Single-residue changes in a nanobody against a Pseudomonas RelE/ParE toxin

The target is a Pseudomonas toxin of the RelE/ParE family, from a type II toxin-antitoxin system: MRQVLFSALARDDLLQVARFIALDNPERARTFVGELRMQCARLIEQPNLGVSRDDCAKGLRMLPHGRYLIFYCLADDEIKVERVLHSARDIGRLFEKNSIDH

The starting nanobody, numbered sequentially along its chain, is: EVQLLESGGGEVQPGGSLRLSCAASGFAVSSYFMSWYRQAPGKQREWVSTINIYGHTNYAESVKGRFTISRDNAKNTLYLQMSSLRAEDTAVYYCAKQEVTFTERDNDEIIRLYWGQGTLVTVKP

Backbone model:
């Protein structure tokens, strides 16, 4: 059975997304993070739904939702969500030391 | 024991309507994200709709405006009201429970999906 795993770093990303949105709209913060989790759950049946981002790190894929980008990789029977980042961030720099391969 | 039992599938003419039901046991539908997925012959199972624990709903673009997900907490049942049905909606429809657990070592969050048996919807040409 395939599953989605959020690393501790990805879970912290979700918390920061929620905190940022909640500054203006606490109800939307709660619903949006749920949408991000739901989009990740789709990867169980459609693991190649995101596009390749091998340019950032080998094996990395990206699925957008709203202004946020879900970065994940496939390993064996798991989908590992590595980061959830705002699309305006310098994505390349964030993966320079590339712990994703671990 | 978690069980999901879909029903309500059948044959329908284009433009017709059906209501699918998913009777749940072993858990409360109100406590989990609940989804509908579908699988057409030769295709991957694809997401259709989700209702979260707060009652908020989301839909795939291909079904927005035509399908409505809902639940009845007293009957512990999830529904999918389908209208304006088209030939491309022909598929086996599955109810899914989204479950969250955490790893012991790193406390990472894990999402799994639990499935019903499916119910066949056929939209005649």

Every effect on binding described here is a prediction from computed structures, and neither the structures nor the outcomes come from experiment.

What happens when Arg112Phe puts an aromatic ring into the binder's CDR3? Predicted affinity falls sharply, and the starting design stays. Arg112 lies against the target's Gln3 and hydrogen-bonds to it, whereas the variant cannot be placed on the target with confidence. A phenylalanine side chain has no hydrogen-bond donor, which may account for the loss.

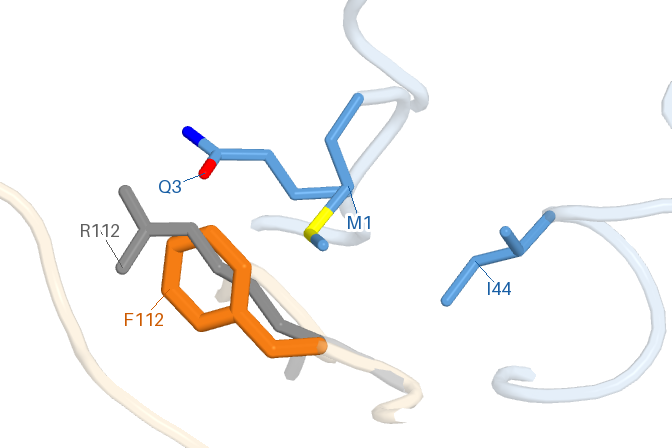
Arg112Phe is laid onto the earlier design's pose, with the old side chain gray, the new one orange, and target residues Met1, Gln3 and Ile44 blue. Here and below, any dashes link polar atoms that lie close in one sampled model; the text follows the consensus of the predictions, so the two can differ.

How does Thr103Asn, also in CDR3, fare? It is expected to help, and the variant becomes the best design so far. Neither residue makes a lasting contact with the target, but the binder's Asn107 gains packing against target Ala8 and a hydrogen bond to target Arg11. The benefit may be indirect, through the shape of the loop.

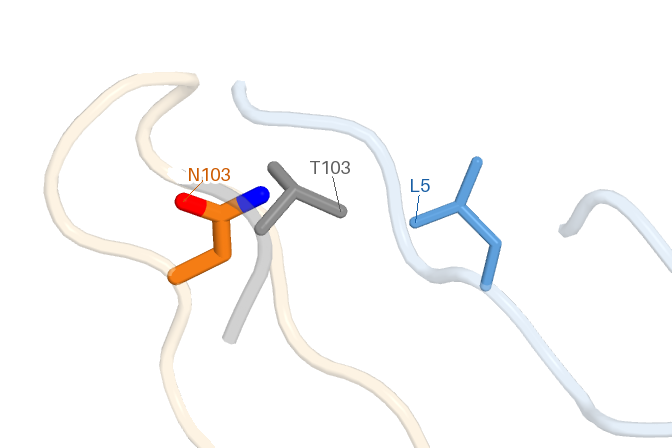
Thr103Asn is shown with target Leu5.

What does Ile111Gln do in the same loop? It is predicted to destabilize the complex greatly and is dropped. Ile111 pairs its backbone with Val4 in a target strand and rests against target Phe6 and Arg37. With glutamine, no reliable binding geometry emerges, suggesting that a polar amide is a poor substitute for this hydrophobic packing.

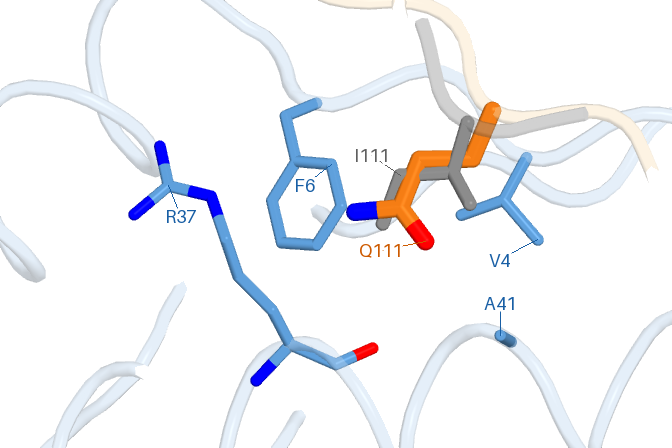
Ile111Gln is shown with target Val4, Phe6, Arg37 and Ala41.

And Ile110Leu, which swaps the neighboring side chain for its isomer? This variant is a far poorer predicted binder, so isoleucine stays. Ile110 contacts target Gln3, while the leucine variant has no dependable placement. That contact hardly explains so large an effect, though the beta-branched isoleucine may favor the extended backbone needed alongside the target strand.

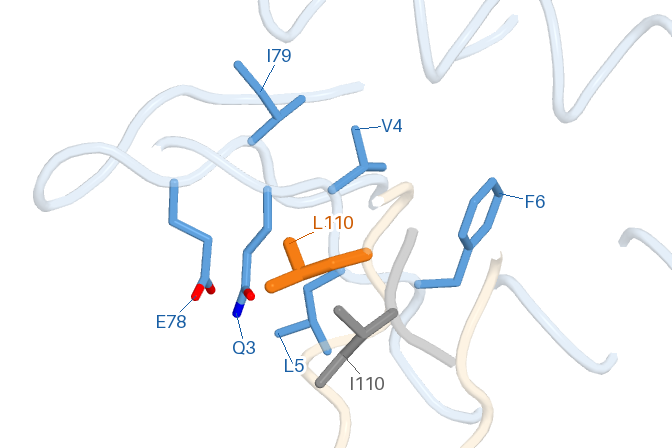
Ile110Leu is laid onto the earlier design's pose, with target residues including Gln3, Val4, Leu5 and Phe6.

Does it matter if Thr50Ser removes a methyl group in CDR2? Predicted affinity holds about level, and threonine is retained. Thr50 sits against target Met38, which serine only grazes, so that bit of packing appears to contribute little.

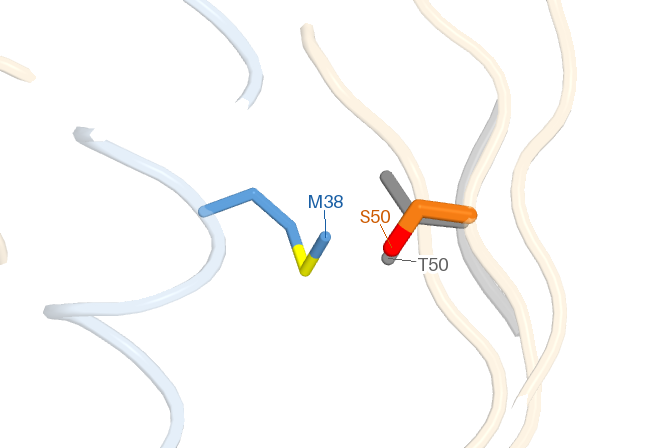
Thr50Ser is shown with target Met38.

What follows when Asp108Gln takes a negative charge out of CDR3? Predicted affinity rises, and the change joins Thr103Asn in the best design so far. Asp108 leans on target Leu5, while glutamine only brushes Leu5 and Phe6. The binder's Ile110 now meets target Leu5 and its Ile111 packs against target Val4, although Asn107 loses the contacts it gained earlier. A closer fit of the isoleucines along the strand may outweigh that loss.

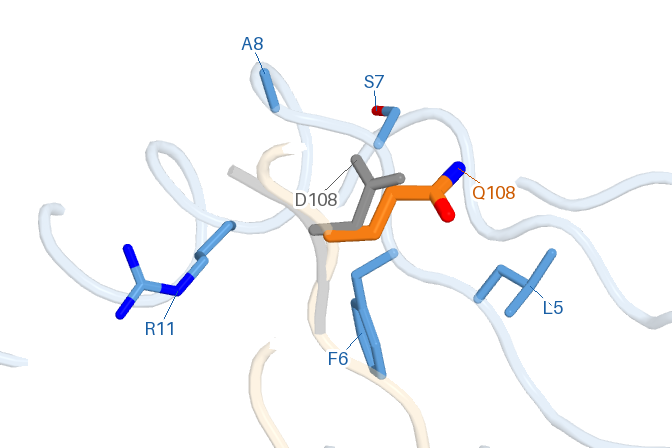
Asp108Gln is shown with target Leu5, Phe6, Ser7, Ala8 and Arg11.

How does a ring fare at position 111, with Ile111His? The change is computed to be strongly unfavorable and is set aside. Histidine keeps the backbone hydrogen bond to target Val4 and the contacts with Phe6 and Arg37, but no longer packs against Val4. New contacts elsewhere, with target Met38 and Arg11, do not compensate. Together with the glutamine result, this suggests that the site prefers an aliphatic side chain to a polar one.

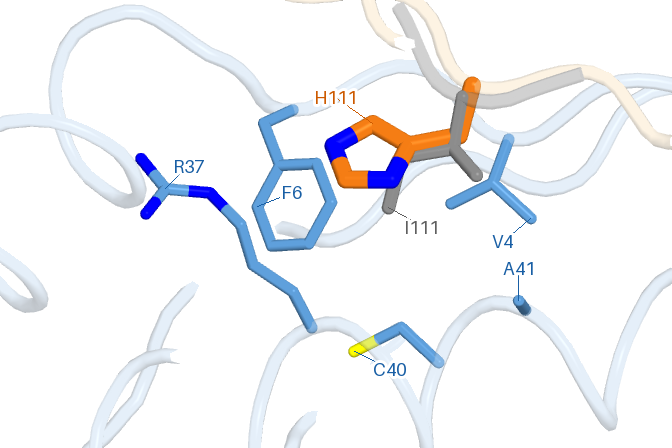
Ile111His is shown with target Val4, Phe6, Arg37, Cys40 and Ala41.

What if Phe102Ile removes a ring from CDR3? The change is computed to be roughly neutral, and phenylalanine remains. Both side chains lie against target Arg11, so this contact does not seem to require an aromatic. The binder gains other contacts with target Arg11 and Ser7, while its Ile111 loses packing against Val4.

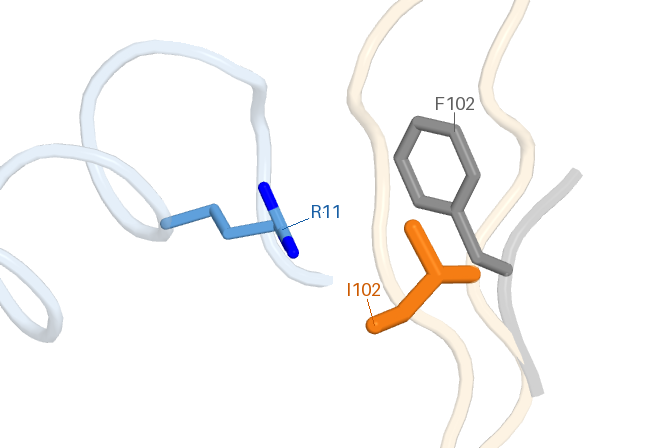
Phe102Ile is shown with target Arg11.

What comes of Gln98Met, near the start of CDR3? Predicted affinity hardly moves, and the change is not kept. Glutamine only skims target Arg37, Met38 and Ala41, whereas methionine settles against Arg37 and Met38. Other contacts are traded: the binder's Phe33 gains Met38, for example, while its Trp47 and Asn58 lose it. The gains and losses may cancel.

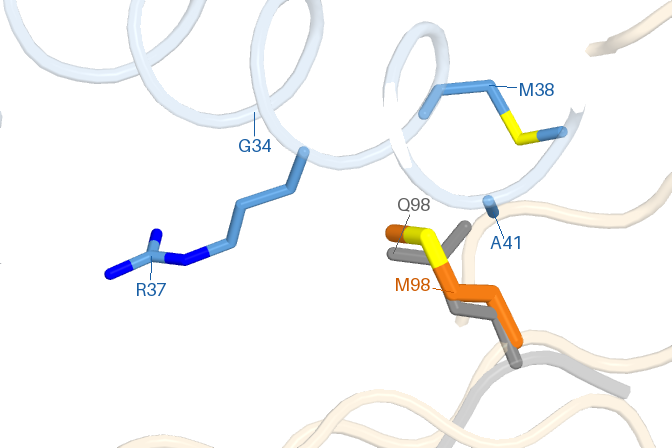
Gln98Met is shown with target Gly34, Arg37, Met38 and Ala41.

What is the effect of shortening a CDR3 side chain with Glu109Ala? It is expected to hurt badly, so glutamate stays. Glu109 forms salt bridges with target Arg11 and Arg37, and both packs against Phe6 and pairs with its backbone. The alanine variant yields no trustworthy pose, plausibly because it cannot bridge the arginines.

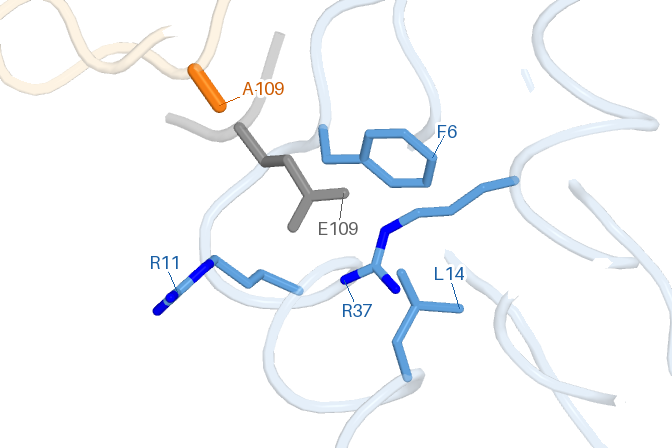
Glu109Ala is laid onto the earlier design's pose, with target Phe6, Arg11, Leu14 and Arg37.

How does the complex respond to Phe33Pro in CDR1? Its predicted stability is about the same, and the best design so far is unchanged. Phe33 covers target Gly34, while proline makes no persistent contact, and the binder's Glu109 adds packing against target Arg37. The ring appears dispensable in this setting.

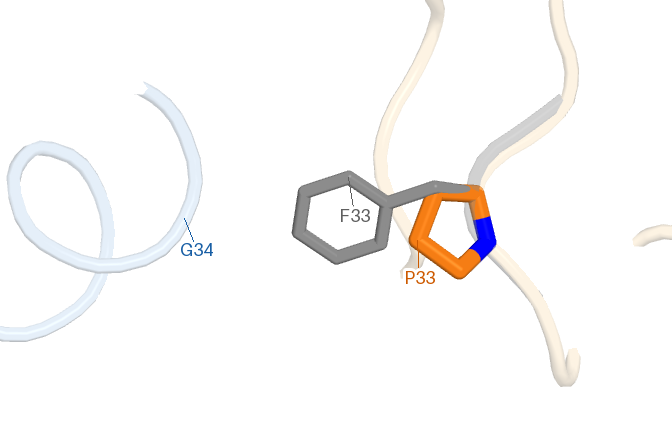
Phe33Pro is shown with target Gly34.

What about a larger residue at position 50, with Thr50Phe? Predicted affinity falls, and threonine again stays. The ring reaches target Glu35 as well as Met38, but the binder's Asn58 loses its contact with Met38. Since serine is tolerated here, the likely problem is bulk crowding a neighbor.

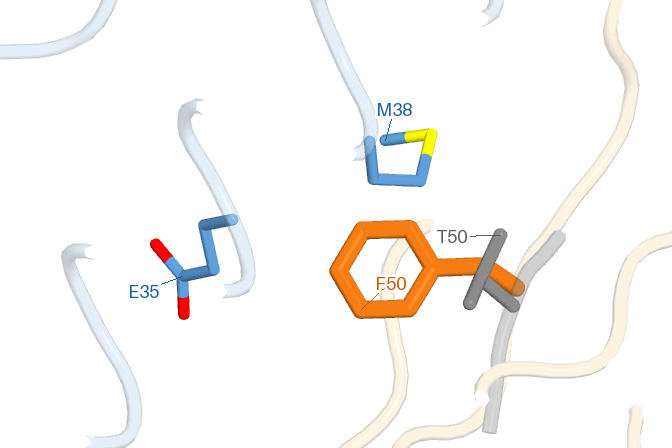
Thr50Phe is shown with target Glu35 and Met38.

And if a ring goes on that CDR2 neighbor, through Asn58Tyr? The variant is a better predicted binder and becomes the best design so far. Like asparagine, tyrosine contacts target Glu35 and Met38, and it adds a hydrogen bond to Glu35. The binder's Phe33 also reaches Met38, its Trp47 gains a backbone hydrogen bond with target Gln46, and its Tyr54 replaces His56 against target Thr31. The broad ring may seat this region better on the target helix.

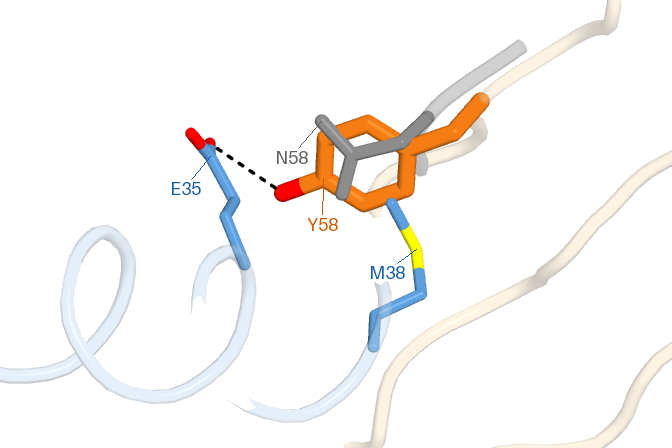
Asn58Tyr is shown with target Glu35 and Met38.

What does Tyr58Glu do at the same spot? It is predicted to destabilize the complex, so tyrosine is kept. Glutamate still touches target Met38, but gives up the hydrogen bond and packing with Glu35 and brings a negative charge close to that acid. Repulsion and loss of the ring probably both contribute.

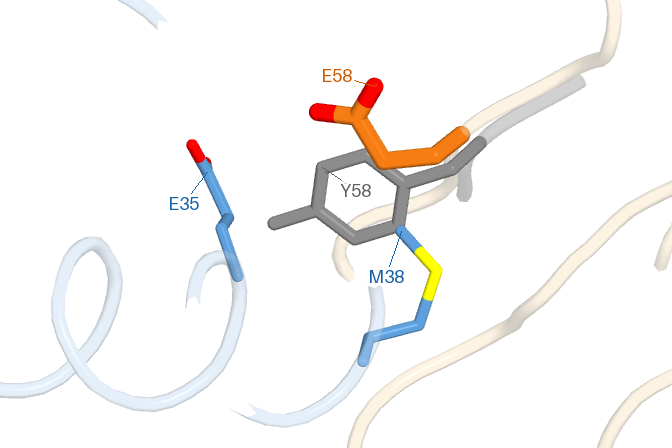
Tyr58Glu is shown with target Glu35 and Met38.

Does a bigger ring in CDR3, from Phe102Trp, make a difference? It is expected neither to help nor to hurt appreciably, and it is not adopted. Tryptophan rests on target Arg11 just as phenylalanine and isoleucine do, suggesting a position that accepts hydrophobic side chains of several sizes.

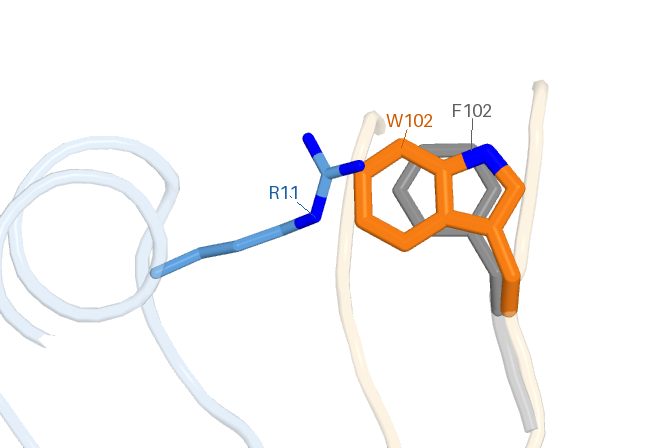
Phe102Trp is shown with target Arg11.

What happens when Glu109Gly removes a side chain altogether? Predicted affinity falls steeply, and the variant is dropped. The backbone hydrogen bond with target Phe6 survives, but the packing against Phe6 and the salt bridges to Arg11 and Arg37 vanish. The binder's Val100 also loses contact with Arg37. Backbone pairing alone seems insufficient.

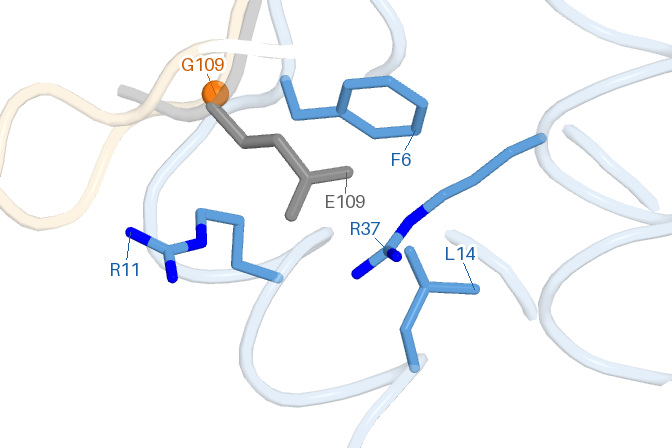
Glu109Gly is shown with target Phe6, Arg11, Leu14 and Arg37.

How does a hydrophobic residue do there, with Glu109Ile? The change is computed to be highly unfavorable, and glutamate remains. Isoleucine preserves both the backbone bond and the packing with target Phe6, and touches Arg11, but forms no salt bridges. Alanine, glycine and isoleucine all lack the negative charge, which points to charge as the main requirement.

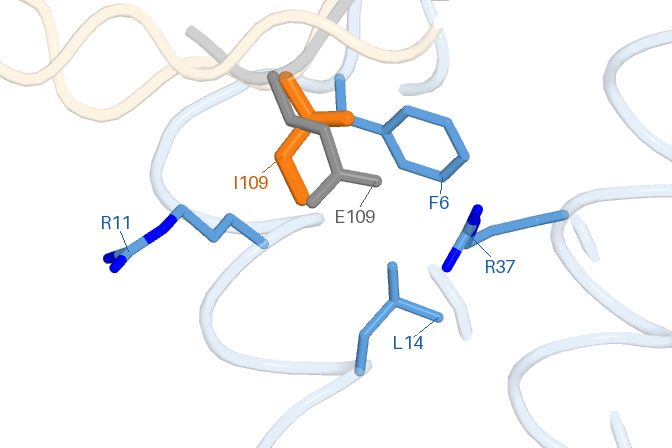
Glu109Ile is shown with target Phe6, Arg11, Leu14 and Arg37.

What if Tyr58Phe removes just a hydroxyl group? The variant is about as good a predicted binder, and tyrosine stays. Phenylalanine loses the hydrogen bond to target Glu35 but still lies across Glu35 and Met38. The advantage of tyrosine therefore seems to come mostly from its ring.

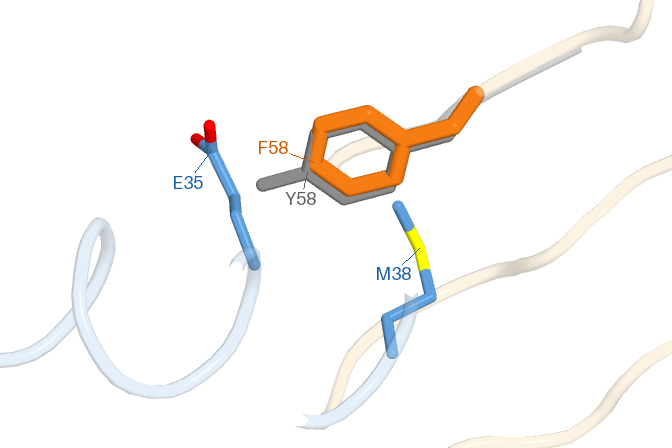
Tyr58Phe is shown with target Glu35 and Met38.

The best design overall carries Thr103Asn/Asp108Gln/Asn58Tyr and is a far better predicted binder than the start, with a confidently modelled interface: EVQLLESGGGEVQPGGSLRLSCAASGFAVSSYFMSWYRQAPGKQREWVSTINIYGHTYYAESVKGRFTISRDNAKNTLYLQMSSLRAEDTAVYYCAKQEVTFNERDNQEIIRLYWGQGTLVTVKP

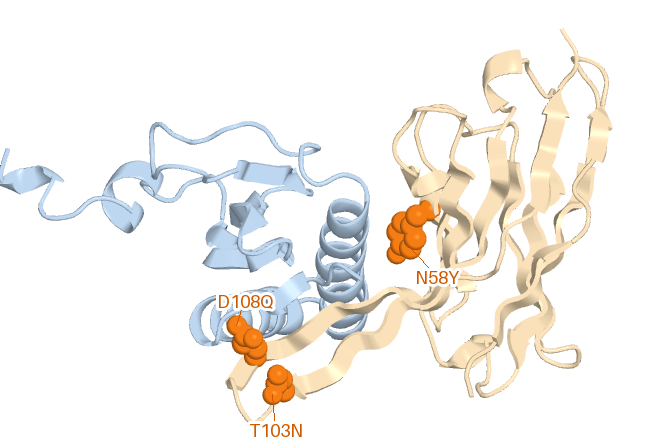
The final complex has the target in pale blue, the binder in pale orange, and the side chains that differ from the start as orange spheres.

Against this target, the predictions favor above all a CDR3 whose residues 109 to 112 run alongside the target from Gln3 to Phe6. That means glutamate at 109 to bridge target Arg11 and Arg37, isoleucines at 110 and 111 to pack along the strand, and arginine at 112 to hydrogen-bond with Gln3. Every replacement tried in this stretch carries a large predicted cost, even leucine for isoleucine.

On the target helix, the predictions favor an aromatic ring at binder position 58, over Glu35 and Met38, beside a small residue at 50. They disfavor an acid at 58 and a bulky ring at 50. They also prefer asparagine at 103 and glutamine at 108, apparently for their effects on neighboring residues. Binder positions 33, 98 and 102 tolerate the changes tried, with no clear predicted gain.